# Antibody interface design against a MoaD family protein

The binder, an antibody Fv, covers a strand, neighbouring helical segments and adjoining loops on a MoaD family protein from a Nitrososphaerales archaeon. This surface is rich in acidic side chains, interspersed with lysines, an arginine, a tyrosine and several aliphatic residues.

Target sequence: MIKTQVRLLGDLREAMGKEKLEIELSSNLSLKELIEDKLLRYEKLEEHLIDPATKKIRTDIIILVNERSIESSIESEIVKDGDIITLAPVVAGG

Starting Fv: VH: QVQLQQSGAELVRPGTSVKISCKASGYSSTIHEMGWVKQRPGHGLEWIGDIGIRSGDTNYNEKFKGKATLTADTSSSTAYMQLSSLTSEDSAVYFCATYELRESYWGQGTTLTVSS VL: DIQMTQSSSSFSVSLGDRTTITCKASEDKVLYLAWFQQKPGNAPRLLISGTSRLQTGVPSRFSGSGSGKDYTLSITSLQTEDVATYYCQQDDFNYSTFGGGTKLEIK

Binder residues carry the prefix HC (heavy chain) or LC (light chain), and unprefixed residues belong to the target. Numbering is sequential along each chain and follows no antibody scheme. All structures and outcomes are computed, and none has been checked by experiment. Each step modifies the incumbent, the best design so far, and is compared with it.

## Step 1

HC Asp57Phe with LC Asn94Met is predicted to be strongly damaging. In the starting design, HC Asp57 hydrogen-bonds to Ser26 and Ser27 and forms a salt bridge with Lys38, while LC Asn94 bonds to the backbone of Glu22 and Glu24. Hydrophobic replacements cannot supply these polar interactions, which may explain why the variant has no reliable pose. The starting design remains the incumbent.

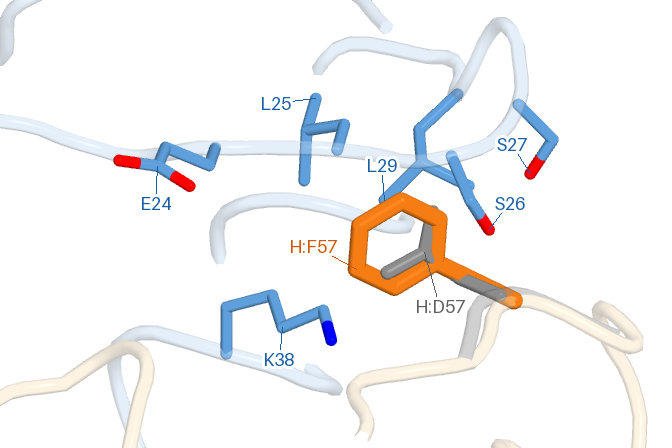
HC Asp57Phe laid onto the earlier pose near Ser26, Ser27 and Lys38, with the old side chain gray, the new one orange and target residues blue. Dashes in these pictures mark polar contacts in a single prediction; the discussion ignores those that don't recur across predictions.

## Step 2

Combining HC Arg102Gly and LC Asn94Leu is predicted to be severely damaging. Glycine removes the charge that pairs with Glu46 and Glu47. Leucine is about the size of asparagine but lacks the amide that bonds to the target strand. The complex cannot be placed with confidence, and either loss could be responsible.

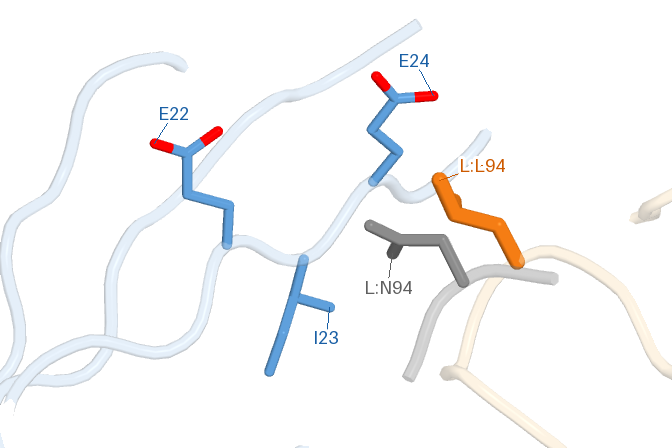
LC Asn94Leu beside Glu22, Ile23 and Glu24.

## Step 3

HC Ser55Val plus LC Gln55Lys is predicted to be advantageous, and this variant becomes the incumbent. Where the serine only grazes the target, valine rests against Leu29 and Glu33. The lysine turns a position without lasting contact into a salt bridge to Glu43. Added packing and charge pairing plausibly outweigh a lost hydrogen bond from HC Asp57 to Ser27, though their shares cannot be separated.

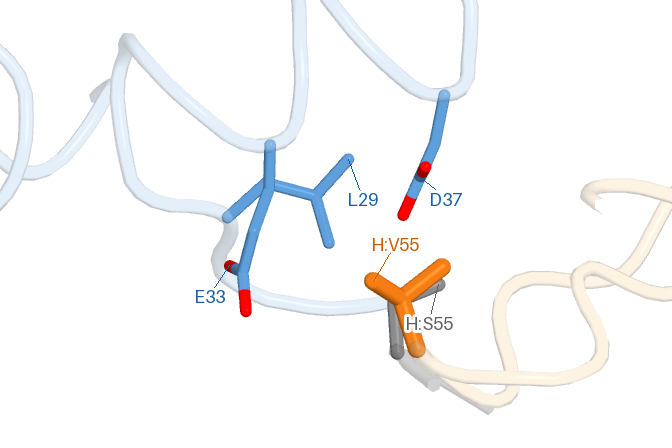
HC Ser55Val with Leu29, Glu33 and Asp37.

## Step 4

The pair HC Val55Lys and LC Asn94Trp is predicted to be highly damaging. No dependable pose emerges. Lysine might seem suited to nearby Glu33 and Asp37, but it replaces the compact group lying against Leu29. Tryptophan puts a bulky ring where a small amide bonds to the strand, so crowding is another possible cause.

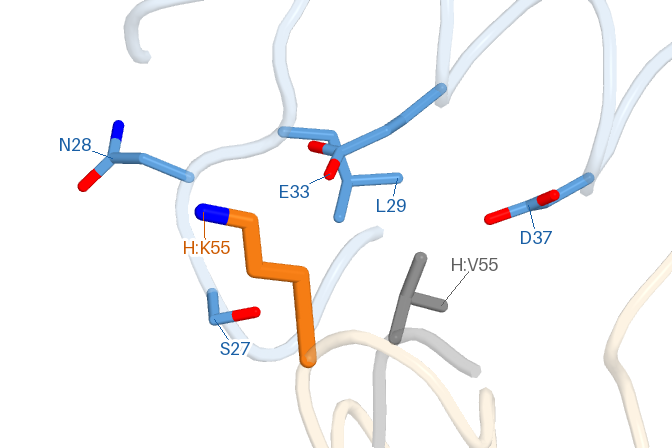
HC Val55Lys near Leu29, Glu33 and Asp37.

## Step 5

Together, HC Leu101Glu and LC Val30Ile are predicted to be advantageous, and both are carried forward. The contacts do not explain the gain. The leucine lies against Arg41 and Tyr42, whereas the glutamate finds no steady partner, and LC position 30 only brushes Lys18 with either side chain. Elsewhere, HC Asp57 regains its hydrogen bond to Ser27 and HC His32 loses one to Asp37.

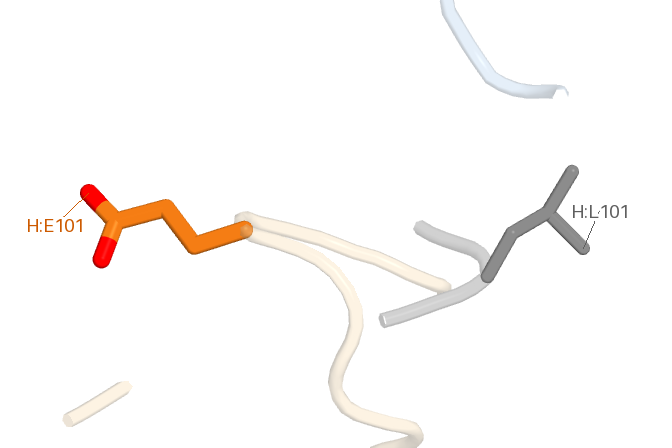
HC Leu101Glu with the old binder laid onto the new pose and no target residue close enough to draw.

## Step 6

HC Glu33Asp with LC Arg53Trp is predicted to be strongly damaging. The shorter acid keeps the salt bridge to Arg41 but no longer reaches Lys38. Tryptophan lies against Lys44 and Glu47, giving up the arginine's salt bridges to Glu43 and Glu47. Aromatic packing seems a poor substitute for charge pairing here, although both changes may contribute.

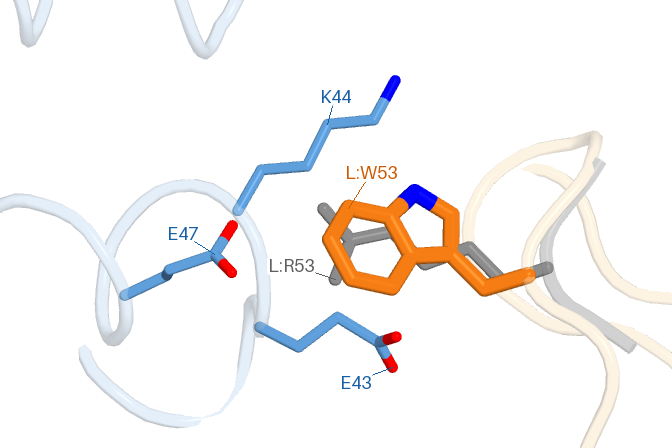
LC Arg53Trp with Glu43, Lys44 and Glu47.

## Step 7

Introducing HC Glu33Tyr and LC Asn94His is predicted to be very damaging. Tyrosine still touches Arg41 but forms neither of the glutamate's salt bridges. Histidine retains the backbone hydrogen bond to Glu22 and drops the one to Glu24. The disturbance appears to spread: LC Asp91 loses its salt bridge to Arg41, and contacts of HC His32 with Asp37 and LC Phe93 with Lys38 disappear.

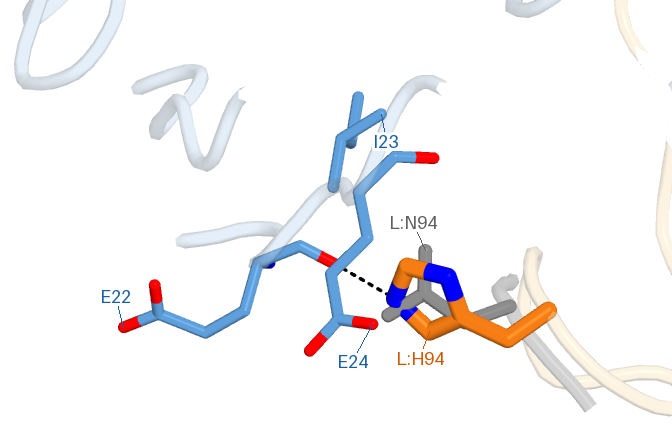
LC Asn94His alongside Glu22, Ile23 and Glu24.

## Step 8

LC Ile30Tyr plus LC Asn94Ala is predicted to be severely damaging, leaving no trustworthy pose. Alanine is too small to crowd the strand, but its side chain cannot hydrogen-bond to it, which suggests that the amide itself matters. The large tyrosine, at a position that previously only skims Lys18, could also be at fault.

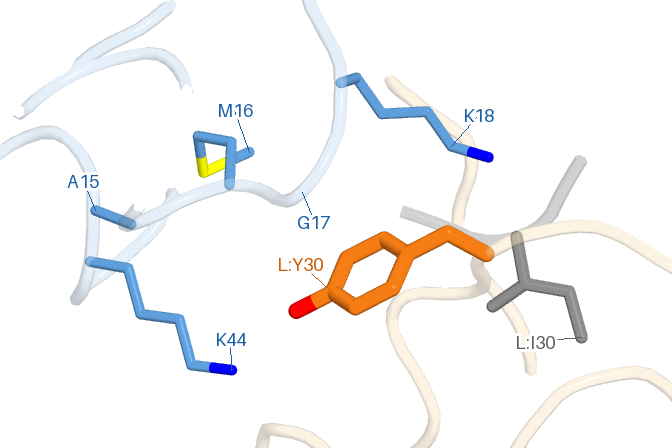
LC Ile30Tyr laid onto the earlier pose near Met16, Gly17, Lys18 and Lys44.

## Step 9

The changes HC Asp57Pro and HC Arg102Tyr are predicted to be highly damaging. Proline removes the carboxylate that engages Ser26, Ser27 and Lys38, and it restricts the loop backbone. Tyrosine cannot replace the arginine's salt bridges to Glu46 and Glu47. Stripping two separate polar clusters probably accounts for the lack of a convincing pose.

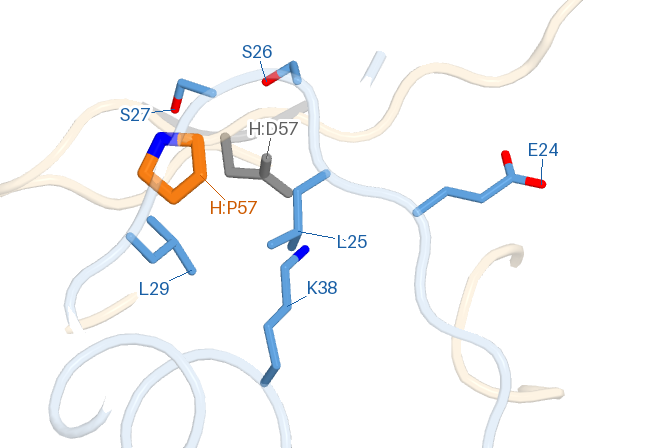
HC Asp57Pro near Leu25, Ser26, Ser27 and Lys38.

## Step 10

LC Asp28Thr with LC Arg53Asn is predicted to be strongly damaging. The threonine gives up only a glancing contact with Lys18. The asparagine hydrogen-bonds to Glu43, in place of salt bridges to both Glu43 and Glu47, making the lost positive charge the likelier cause. Across the interface, HC Asp57 also lets go of Leu25 and its hydrogen bonds to Ser26.

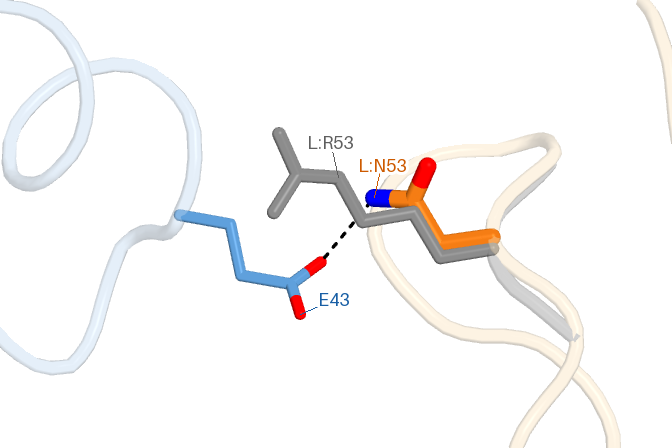
LC Arg53Asn beside Glu43, with the old binder laid onto the new pose.

## Step 11

Pairing LC Asp91Val with LC Asn94Tyr is predicted to be very damaging. In the incumbent, LC Asp91 forms a salt bridge with Arg41 and a hydrogen bond with Tyr42, neither of which a valine side chain can make. Tyrosine meanwhile displaces the strand-binding amide. The resulting pose is uncertain, plausibly because CDR-L3 loses two polar attachments at once.

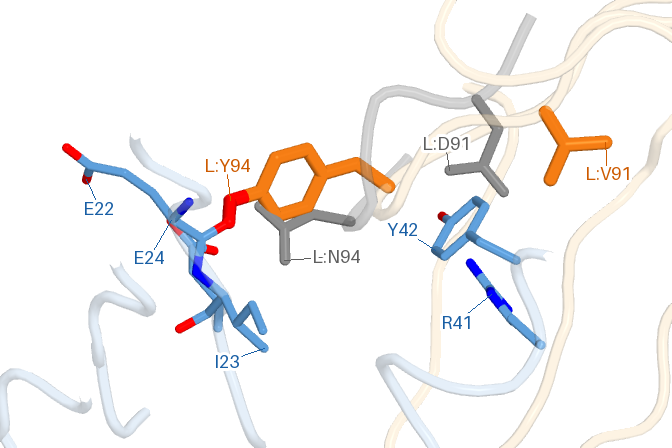
LC Asn94Tyr and LC Asp91Val with Glu22, Ile23, Glu24, Arg41 and Tyr42.

## Step 12

LC Lys29Gln and LC Asp91Asn are together predicted to be severely damaging. LC position 29 stays in marginal contact with Lys18. The asparagine keeps the aspartate's shape without its charge, loses the Arg41 salt bridge and scarcely reaches Tyr42. The pose shifts, and the backbone hydrogen bond from LC Phe93 to Arg41 is among further losses. This suggests that the carboxylate helps position the loop.

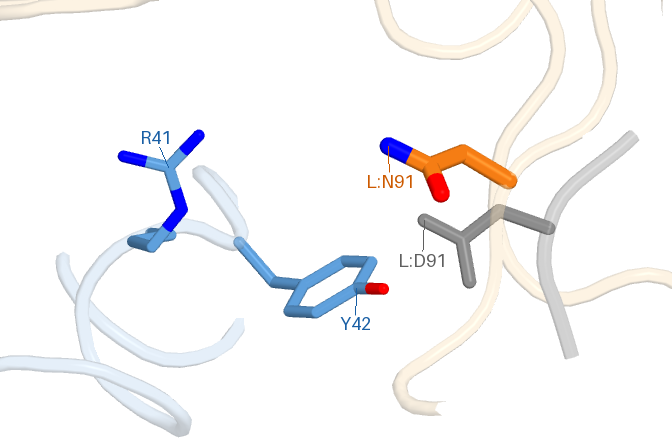
LC Asp91Asn with Arg41 and Tyr42.

## Step 13

LC Tyr32Phe plus LC Gly50Arg is predicted to be damaging. Without its hydroxyl, the ring no longer sits steadily against Tyr42. The arginine gains a salt bridge to Glu43 but comes close to the similarly charged Lys44. Although HC Glu101 adds a bond to the Glu43 backbone, salt bridges from HC Arg54 to Glu36 and HC Arg102 to Glu47 vanish, as does the LC Ser49 hydrogen bond to Glu43. The losses apparently outweigh the gains.

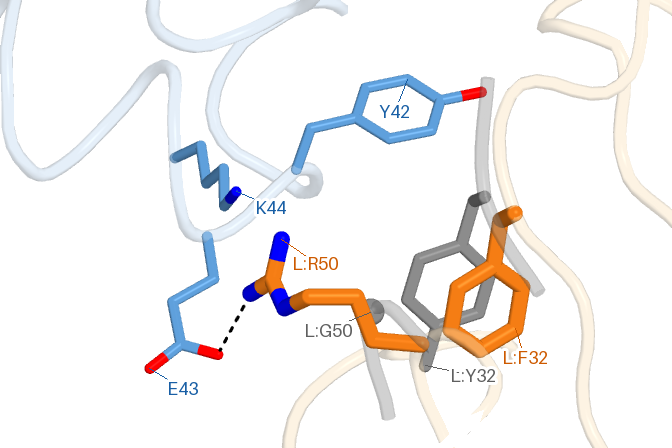
LC Gly50Arg and LC Tyr32Phe near Tyr42, Glu43 and Lys44.

## Step 14

The combination of LC Asp28Glu and LC Asp91Asn is predicted to be highly damaging, and no reliable pose is found. The first change merely lengthens a peripheral acid, while the second again removes the charge facing Arg41. With a different companion from step 12, this strengthens the inference that LC position 91 needs its carboxylate.

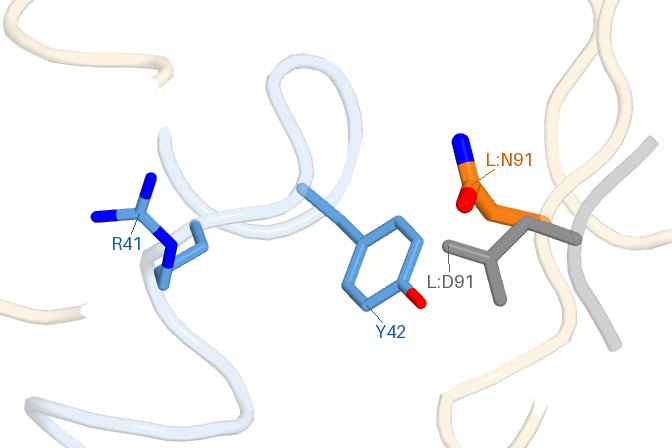
LC Asp91Asn next to Arg41 and Tyr42.

## Step 15

HC Glu33Leu with HC Tyr99Arg is predicted to be advantageous, giving a new incumbent. Leucine keeps the packing against Arg41 while surrendering salt bridges to it and Lys38. Unlike the tyrosine, HC Arg99 engages the target, bonding to Arg41 through its own backbone despite the nearby like charges.

New hydrogen bonds also join HC His32 to Asp37, HC Asn59 to Lys38 and HC Glu101 to the Glu43 backbone, while LC Phe93 leaves Leu21. The benefit may come from better seating of the heavy-chain loops, and neither change can be credited alone.

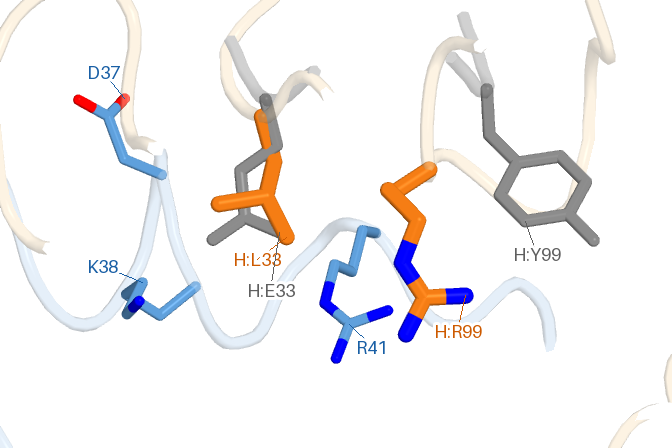
HC Glu33Leu and HC Tyr99Arg with Asp37, Lys38 and Arg41.

## Step 16

HC Arg99Lys plus LC Tyr95His is predicted to be tolerated, with essentially no change, so the incumbent stays. Lysine keeps a positive charge near Arg41, but the backbone hydrogen bond goes, along with the HC Asn59 bond to Lys38. Histidine only grazes Glu24, where tyrosine packs and hydrogen-bonds. These contacts therefore appear dispensable in this setting.

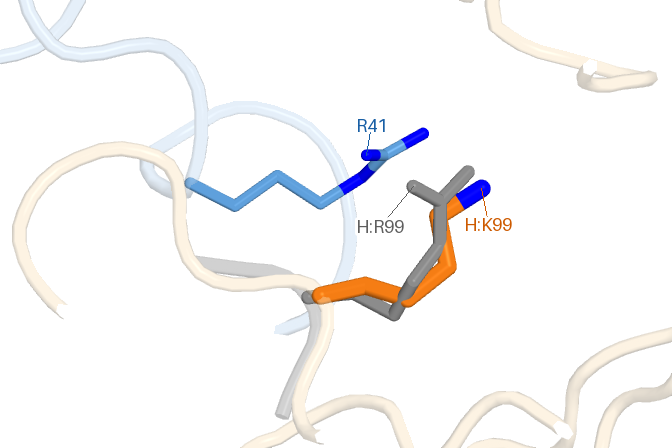
HC Arg99Lys beside Arg41.

## Step 17

Combining HC Arg99Lys with LC Leu31Val is predicted to be tolerated but neutral, and is not adopted. The backbone bond to Arg41 is again absent. Valine preserves contact with Leu21 and Tyr42 while exchanging Met16 for Lys18. Extra packing on Lys38 and a backbone hydrogen bond from LC Gly50 to Lys44 may offset the losses, which include the LC Arg53 contact with Lys44.

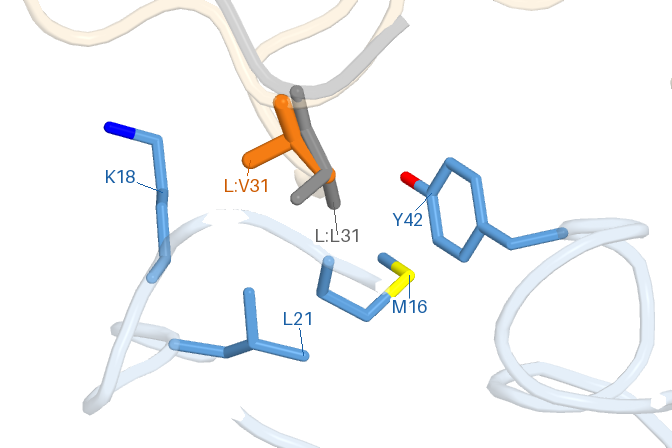
LC Leu31Val among Met16, Lys18, Leu21 and Tyr42.

## Step 18

HC Val55Ser with HC Arg102Gly is predicted to be damaging. Here serine maintains contact with Leu29 and Glu33 and bonds to Asp37, which HC His32 releases amid other rearrangements. Glycine forfeits salt bridges to Glu43, Glu46 and Glu47, the more probable source of the decline. The incumbent is retained.

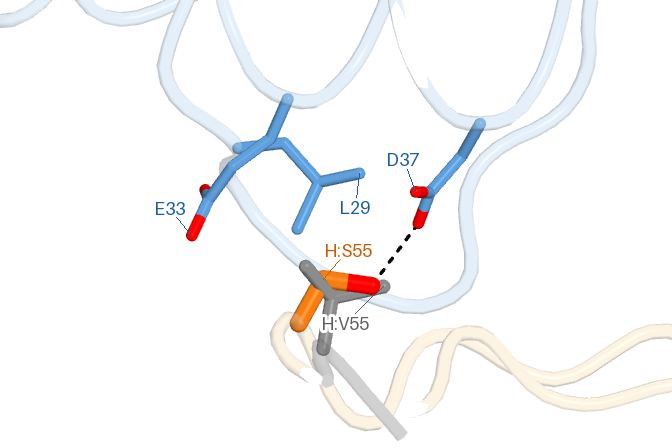
HC Val55Ser with Leu29, Glu33 and Asp37.

## The resulting design

The best design is the incumbent from step 15, whose confidently modelled interface is predicted to be far better than that of the starting Fv. It carries HC Glu33Leu, HC Ser55Val, HC Tyr99Arg, HC Leu101Glu, LC Val30Ile and LC Gln55Lys.

Final Fv: VH: QVQLQQSGAELVRPGTSVKISCKASGYSSTIHLMGWVKQRPGHGLEWIGDIGIRVGDTNYNEKFKGKATLTADTSSSTAYMQLSSLTSEDSAVYFCATREERESYWGQGTTLTVSS VL: DIQMTQSSSSFSVSLGDRTTITCKASEDKILYLAWFQQKPGNAPRLLISGTSRLKTGVPSRFSGSGSGKDYTLSITSLQTEDVATYYCQQDDFNYSTFGGGTKLEIK

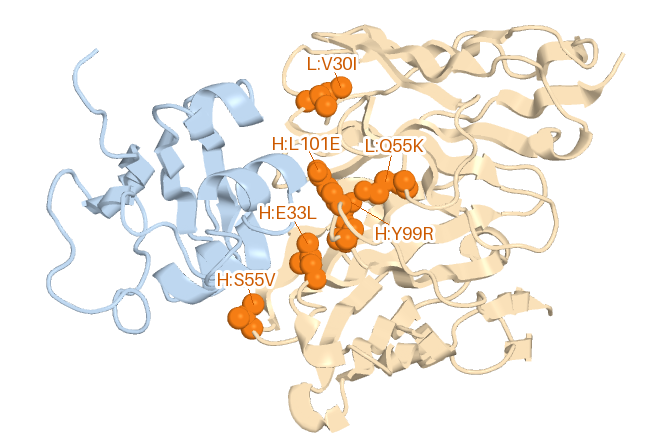
The final complex, with the target pale blue, the binder pale orange and side chains that differ from the start as orange spheres.

## What this target wants from a binder

Because every change is tested in a pair, preferences at single positions are inferences. The predictions favor three short polar anchors: LC Asn94 on the backbone of Glu22 and Glu24, LC Asp91 at Arg41 and Tyr42, and HC Asp57 at Ser26, Ser27 and Lys38. They also favor positive side chains facing Glu43, Glu46 and Glu47, supplied by HC Arg102, LC Arg53 and LC Lys55.

Around these, the favored design packs HC Val55 against Leu29, and LC Leu31, LC Tyr32 and LC Phe93 against Tyr42. Near Arg41, HC Leu33 together with HC Arg99 is preferred to the original glutamate and tyrosine, so not every salt bridge needs preserving. There is room for lysine at HC 99, valine at LC 31 and histidine at LC 95.

The predictions argue against replacing the LC Asn94 amide, neutralizing either anchoring aspartate, or removing the arginines opposite the acidic helix. Further positive charge close to Lys44 also warrants caution.